Side-chain replacements in a nanobody modelled against a Fido domain-containing protein

The target is a bacterial Fido domain-containing protein, or possibly one domain of it, with the sequence: MPPRIYPTVAETIEAHRLLMEEFGGLHGIRDKGLLESAVLRPQNGYYGNLIEEASALMESLANNHAFIDGNKRVSFVMTDAMLRANGYFLDVEPHEGHKLITEAMEKNRFRFPMIRDWIASIVKRLPA

The starting nanobody, numbered sequentially along its chain rather than by an antibody scheme, is: QVQLQESGGGLVQAGGSLRLSCAASGSTFNIVGMGWYRQAPGKLRELVAAITSRGKIRYADSVKGRFTISRDNAKNTVYLQMNSLKAEDTAVYYCNAYSRRGEGGTLYWGQGTQVTVSS

Co-folded model of the target and the binder:
Amino acid sequence: MPPRIYPTVAETIEAHRLLMEEFGGLHGIRDKGLLESAVLRPQNGYYGNLIEEASALMESLANNHAFIDGNKRVSFVMTDAMLRANGYFLDVEPHEGHKLITEAMEKNRFRFPMIRDWIASIVKRLPA
Amino acid sequence: QVQLQESGGGLVQAGGSLRLSCAASGSTFNIVGMGWYRQAPGKLRELVAAITSRGKIRYADSVKGRFTISRDNAKNTVYLQMNSLKAEDTAVYYCNAYSRRGEGGTLYWGQGTQVTVSS
Repeated sequence: MPPRIYPTVAETIEAHRLLMEEFGGLHGIRDKGLLESAVLRPQNGYYGNLIEEASALMESLANNHAFIDGNKRVSFVMTDAMLRANGYFLDVEPHEGHKLITEAMEKNRFRFPMIRDWIASIVKRLPA
Repeated sequence: QVQLQESGGGLVQAGGSLRLSCAASGSTFNIVGMGWYRQAPGKLRELVAAITSRGKIRYADSVKGRFTISRDNAKNTVYLQMNSLKAEDTAVYYCNAYSRRGEGGTLYWGQGTQVTVSS
């Protein structure tokens, strides 16, 4: 099997900048250590498969509050980017995905078990 | 559904120039930003230059004044003109593209092209 491809902090920072430029929001990193922790979490050895690694990335980027603004958007974009780098993608209507994340975070329920189950239900293999 | 193909890398003497190209194909209508990153052995991948569909440009401090990013919208192609090359510019150069999708977007990467600057 080809080696697993993981996102870098630099890629995450630039994706965040583009999101803020295109959709609005406050630029800036609130806590660089939390950002580094979030981006490195998928490859720390605790997770058994790609879906779990993607879930760890999404949970941490959404909840660690490493950026001043746009944490939800960057969590989805970077998780989808990680999956695409490994031959998969998140097959969900963008509005439905955003609504689900927003509602779950408002109830403090956007955590690893829910995220894992959700990603498993929407992940698809990229066409050949 | 975007494919990126880099070209133009190679071996060049210090002080020389190279021009990299990155052609986007597939579902390119929603591309809102493209950029160049590089990764030297044993180092993290770093931003070199980025350009948005609206023409906003960013450069890493280490390349300002030496590198120029440009975009041909009709061809969905971005270029990186690299002048006054130094040994520290040796790296694999990657193109990326950010395509708008609903409330966010999708980030695509190319395969990379090697640039080697000999002293």

All structures and binding effects described here are computed, and however plausible, they remain unmeasured predictions.

1. Arg100Tyr, in CDR3, is compared with the baseline (the best design so far, at this point the starting nanobody), and the predicted advantage lies with the baseline. The replacement exchanges a flexible, positively charged side chain for a neutral aromatic one. Neither design is placed on the target with confidence, so no particular contact can account for the difference. Arg100 is retained.

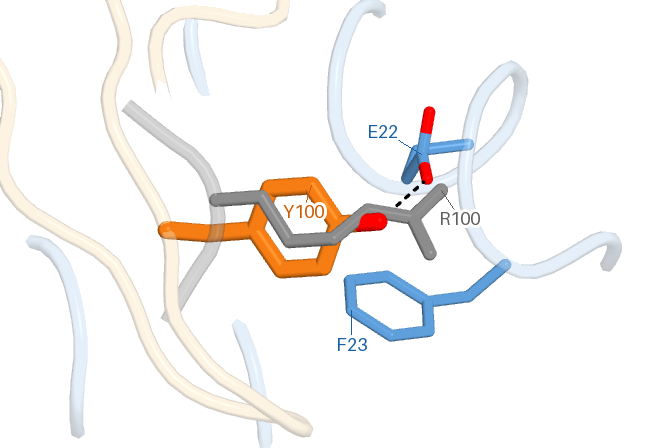
Arg100Tyr near target Glu22 and Phe23, with the old side chain in gray, the new one in orange and target residues in blue. In every panel, a dashed line is a polar contact in that particular model; the discussion ignores those that don't recur across predictions.

2. For this binder, Val32Ser in CDR1 is predicted to hinder binding. A branched hydrophobic side chain gives way to a small polar one, but the position of the nanobody on the target is uncertain both before and after. The result therefore has no structural explanation, and Val32 stays.

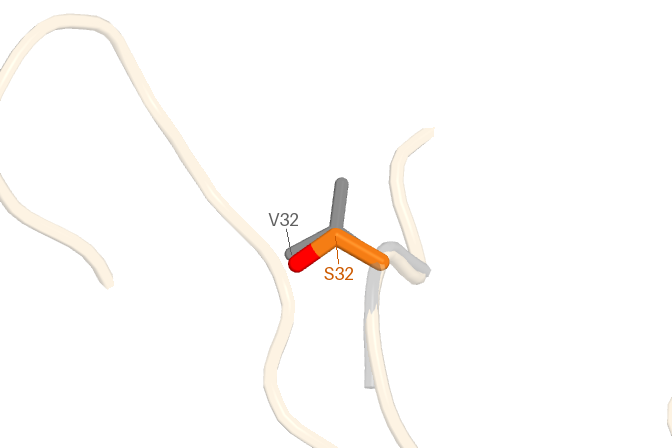
Val32Ser, with the old binder laid onto the new pose and no target residue close enough to be drawn.

3. The Leu107Ile mutant, altered in CDR3, is predicted to be far better able to bind the target. A credible binding arrangement now emerges, in which Ile107 rests against Val77 and Ala81 of a target helix. Those small nonpolar residues are natural partners for an aliphatic side chain. Because leucine and isoleucine are isomers, the gain presumably comes from shape, with branching nearer the backbone suiting this surface or the local conformation of CDR3. The earlier model is too uncertain to show what leucine does in the same place. This mutant becomes the baseline.

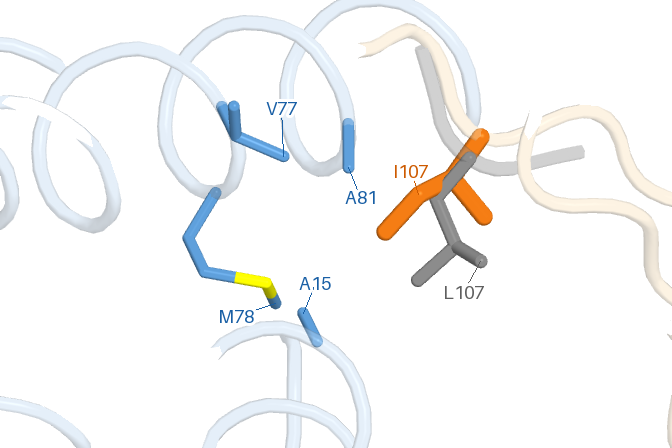
Leu107Ile with target Ala15, Val77, Met78 and Ala81.

4. With Gly105Ile in place in CDR3, the target is expected to be engaged better than by the baseline. Glycine only grazes target Val77, whereas isoleucine lies against the helical target residues Leu18, Leu19 and Phe23. Elsewhere in the binder, Val32 gains contact with target Leu18, while Tyr98 loses contact with target Leu19 and Val77. The likely benefit is that a nonpolar side chain now covers a hydrophobic patch that glycine cannot fill. Ile105 is carried forward alongside Ile107.

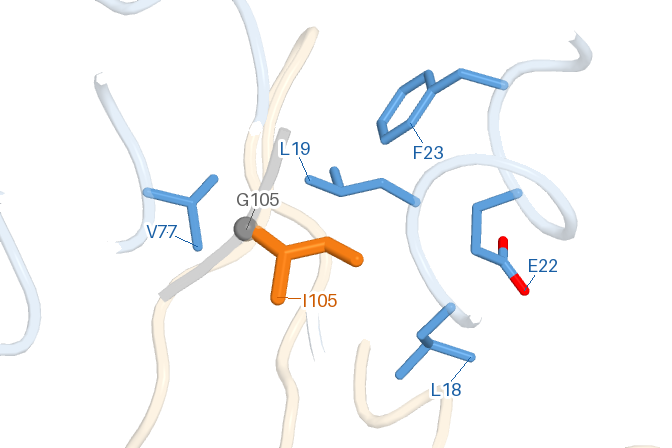
Gly105Ile with target Leu18, Leu19, Glu22, Phe23 and Val77.

5. Tyr108Ser, at the end of CDR3, gives a predicted tie with the baseline. The tyrosine makes only glancing contact with target Arg84, and the serine has no persistent partner on the target. A hydrogen bond from the backbone of binder Glu103 to target Arg73 also disappears without evident cost. The ring at position 108 thus seems to contribute little to the interface, but removing it brings no gain, and the baseline keeps it.

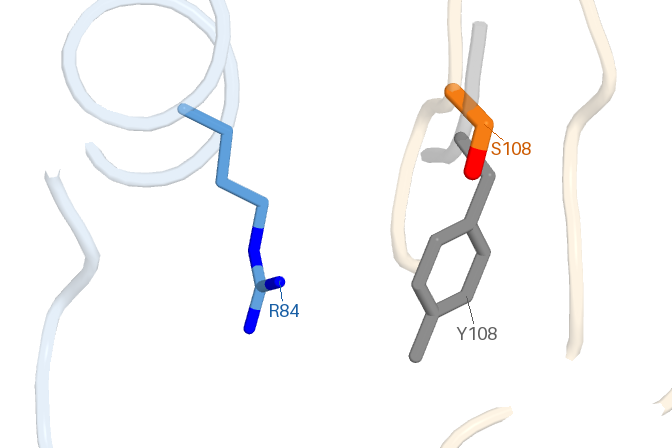
Tyr108Ser with target Arg84.

6. Ile105Leu, in CDR3, is computed to be roughly neutral for binding. Leucine preserves the contacts with target Leu18, Leu19 and Phe23 and also reaches Val77. Against this, binder Val32 parts from target Leu18, and the Glu103 backbone loses its hydrogen bond to target Arg73. Position 105 appears to need nonpolar bulk without much preference for where the side chain branches, in contrast to position 107, where the same pair of isomers differs greatly. Ile105 remains.

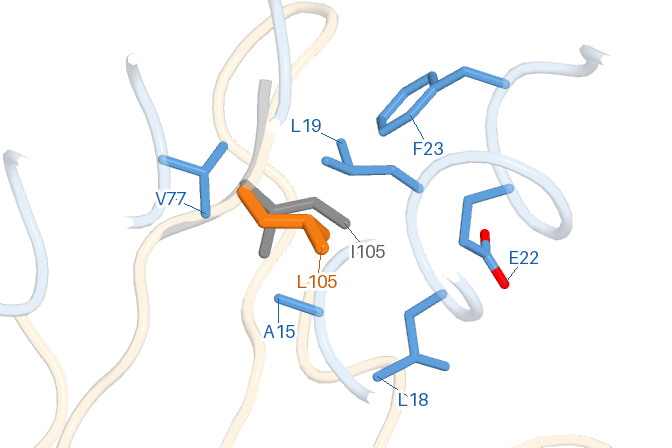
Ile105Leu with target Ala15, Leu18, Leu19, Glu22, Phe23 and Val77.

7. Arg100Tyr, now made in the CDR3 that carries both isoleucines, is predicted to leave the nanobody about as able to bind as before. Arginine forms a salt bridge with target Glu22 and lies against Phe23; tyrosine keeps the Phe23 contact and offers Glu22 a hydrogen bond instead. The surrounding contacts shift as well. Binder Arg101 meets target Phe76, pairs with Asp80 and hydrogen-bonds to the backbone of Leu90, while binder Tyr98 leaves target Ala15 and binder Ile105 leaves target Leu18 and Phe23. These gains and losses may offset one another. The same replacement fares worse in the starting design, so its effect evidently depends on the background. Arg100 is kept.

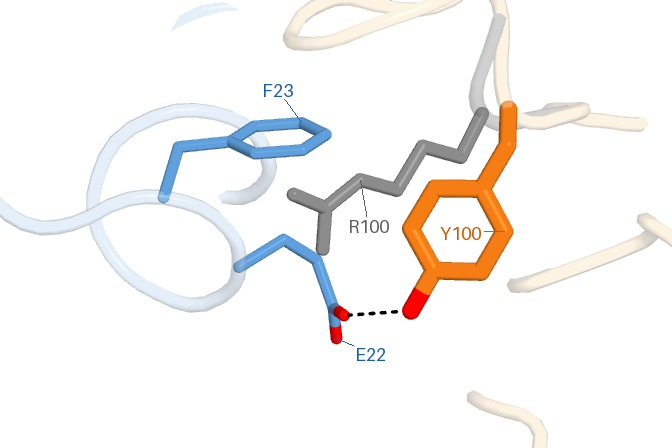
Arg100Tyr with target Glu22 and Phe23.

8. With Arg58Leu in CDR2, modelled engagement of the target is worse than that of the baseline. Arg58 forms a salt bridge with target Glu14 and lies alongside target Arg17, despite their like charges. Leucine only brushes these two helical residues. Binder Tyr98 picks up contact with target Glu14, and binder Val32 loses target Leu18. The lost salt bridge is the most plausible cause: pairing with Glu14 seems to be worth more than any repulsion from Arg17 costs, and a shorter, nonpolar side chain is poorly matched to this charged surface. Arg58 stays.

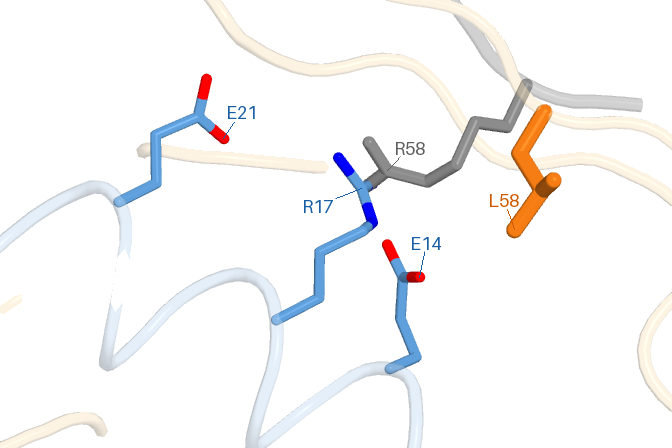
Arg58Leu with target Glu14, Arg17 and Glu21.

9. Set against the baseline, Gly104Tyr in CDR3 holds the predicted advantage. Glycine makes only marginal contact with target Phe23 and Arg73. Tyrosine settles among target Arg73, Phe76 and Val77 on one side and Pro94, Gly97 and His98 on the other, and it hydrogen-bonds to both the backbone and the side chain of His98. The neighbouring binder residue Glu103 also comes to lie against target His95, with hydrogen bonds to its backbone and side chain. The improvement probably comes from placing a side chain in a space that glycine leaves vacant, although this mutant alone cannot show which of the new contacts matter. Tyr104 joins the baseline.

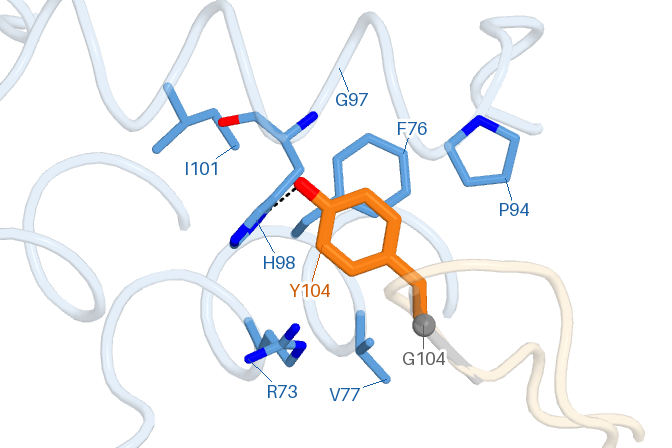
Gly104Tyr with target Arg73, Phe76, Val77, Pro94, Gly97, His98 and Ile101.

10. Thr106Ile, in CDR3, is expected neither to help nor to hinder binding appreciably. Both of these β-branched side chains lean against target Arg84, and the only contact lost is the hydrogen bond from binder Glu103 to the side chain of target His95. The threonine hydroxyl appears dispensable, while extra hydrophobic surface beside a charged target residue finds no new partner. Thr106 is retained.

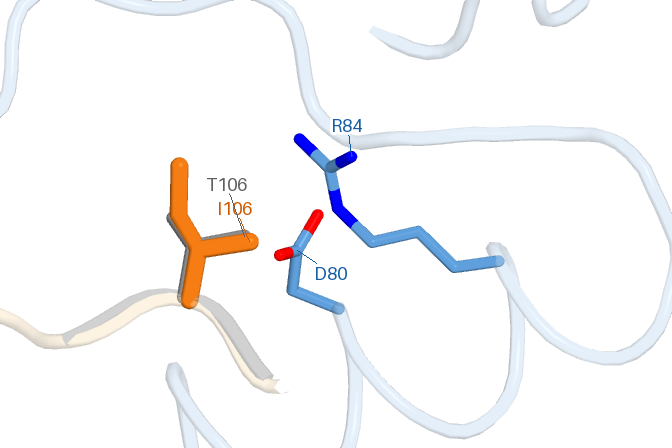
Thr106Ile with target Asp80 and Arg84.

11. The Arg101Ser mutant, also in CDR3, is predicted to bind about as well as the baseline. Arginine reaches a target loop, where it hydrogen-bonds to the backbone of Val92 and rests on Pro94; serine keeps only a slight touch on Pro94. Binder Glu103 gives up its packing against target His95 and its hydrogen bond to that residue's backbone, but gains a salt bridge with target Arg73. Either the arginine's contacts are worth little or the new ion pair compensates for them. The baseline is unchanged.

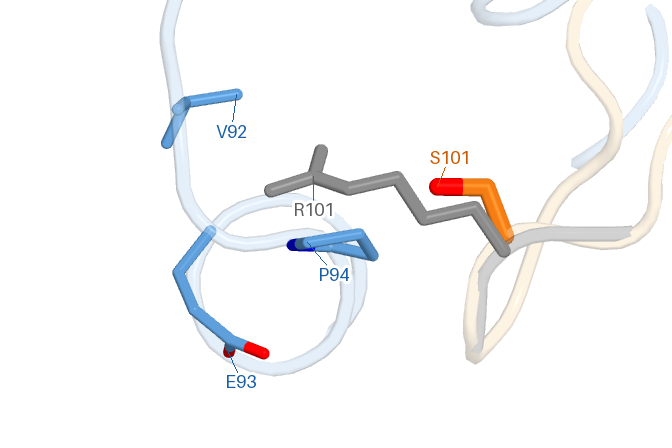
Arg101Ser with target Val92, Glu93 and Pro94.

12. With Tyr104Gln in CDR3, the target is modelled as being engaged about as well as by the baseline. Glutamine retains contact with target Phe76 and Pro94 but loses the rest of the tyrosine's interactions, including the hydrogen bonds to His98. Binder Glu103 leaves target His95 and again forms a salt bridge with Arg73. This refines the reading of mutant 9, since neither the aromatic ring nor the bonds to His98 seem essential. What tyrosine and glutamine share, and glycine lacks, is a side chain long enough to reach Phe76 and Pro94, though the Glu103 salt bridge may also make up part of the difference. Tyr104 stays.

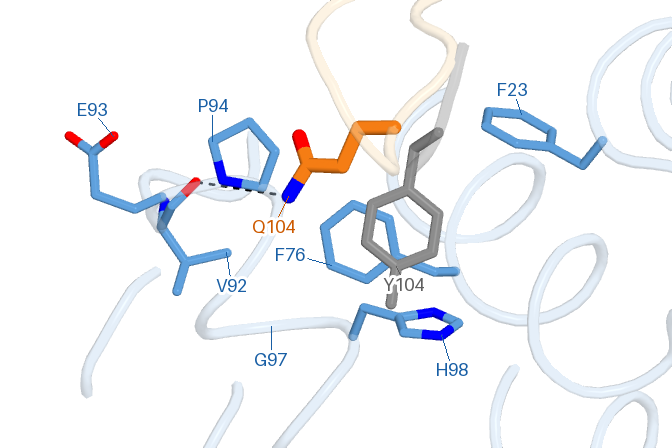
Tyr104Gln with target Phe23, Phe76, Val92, Glu93, Pro94, Gly97 and His98.

13. Val32Ala in CDR1, compared with the baseline, is a predicted draw. Valine touches target Leu18 and Glu22, and the smaller alanine reaches only Glu22, which suggests that the Leu18 contact from this position is dispensable. The poorer result with serine in mutant 2 could reflect a preference for a nonpolar residue, but that comparison involves a different background with no reliable placement on the target. Val32 is kept.

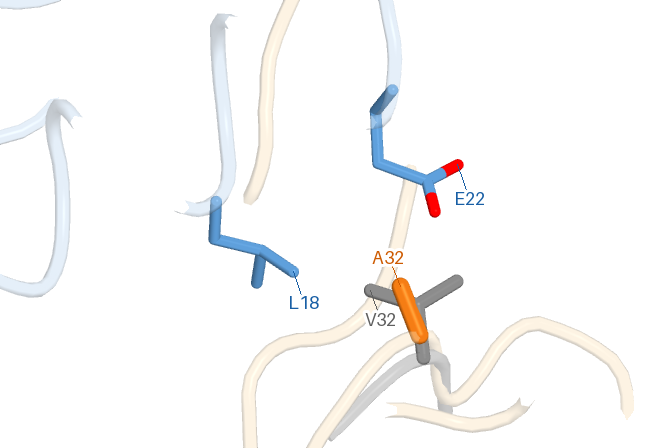
Val32Ala with target Leu18 and Glu22.

14. Tyr98Val, near the start of CDR3, is predicted to hinder binding severely. Valine still contacts target Leu18, as tyrosine does. Elsewhere, binder Val32 loses target Leu18, binder Glu103 trades its hydrogen bonds to target His95 for a salt bridge with Arg73, and binder Arg100 gains a hydrogen bond to the backbone of target Glu22. These changes do not explain so large a penalty, because similar losses are tolerated in mutants 12 and 13. One possibility is that the large ring fills space against the target helix or supports the shape of CDR3 in a way that valine cannot. Tyr98 is retained.

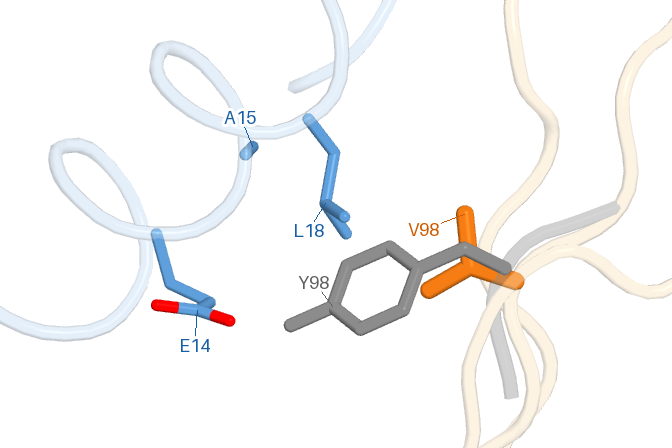
Tyr98Val with target Glu14, Ala15 and Leu18.

15. The Arg101Phe mutant, in CDR3, is expected to be about as capable of binding as the baseline. Phenylalanine keeps the contact with target Pro94, a reasonable partner for an aromatic ring, but its side chain cannot hydrogen-bond to the backbone of Val92. Since arginine, serine and phenylalanine all fare similarly, position 101 appears to have no strict requirement for charge or size. Arg101 remains.

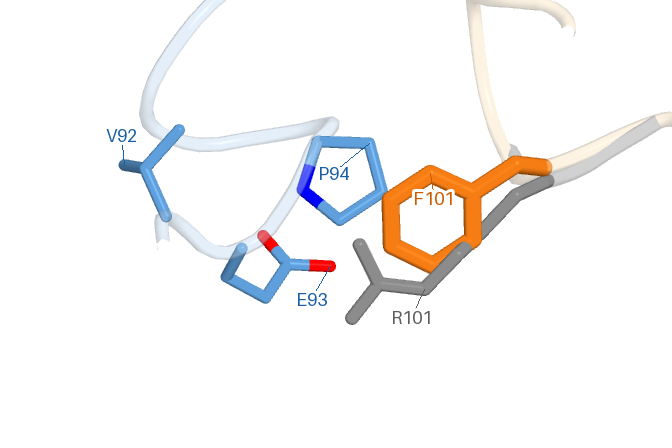
Arg101Phe with target Val92, Glu93 and Pro94.

The best design overall is Gly104Tyr + Gly105Ile + Leu107Ile, which has a confidently modelled interface and is predicted to bind far better than the starting nanobody. Its sequence is: QVQLQESGGGLVQAGGSLRLSCAASGSTFNIVGMGWYRQAPGKLRELVAAITSRGKIRYADSVKGRFTISRDNAKNTVYLQMNSLKAEDTAVYYCNAYSRRGEYITIYWGQGTQVTVSS

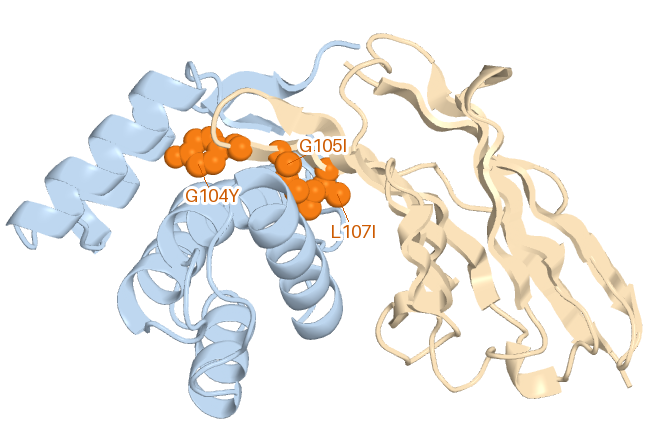
The whole final complex, with the target in pale blue, the binder in pale orange and the side chains that differ from the start as orange spheres.

Against this target, the predictions favor a CDR3 that covers a largely helical, nonpolar surface. Position 107 does much better with isoleucine than with leucine against target Val77 and Ala81. Position 105 calls for an aliphatic side chain, isoleucine or leucine, which in the final model meets target Leu19 and Val77. Position 104 needs enough reach to contact target Phe76 and Pro94, which tyrosine and glutamine both provide, and position 98 strongly favors tyrosine over valine beside target Leu18.

Around this core, the models pair the target's glutamates with basic binder residues: Glu14 with Arg58, Glu22 with Arg100, Glu21 with Lys56 and Glu11 with the framework residue Arg45. Only the first two pairings are tested, and Arg58 is the one whose replacement carries a predicted cost in the established interface. Binder positions 32, 101, 106 and 108 accept the replacements tried once that interface has formed, but gain nothing from them. The predictions argue against glycine at 104 or 105, leucine at 107, a small side chain such as valine at 98, and a nonpolar residue in place of the arginine that faces target Glu14.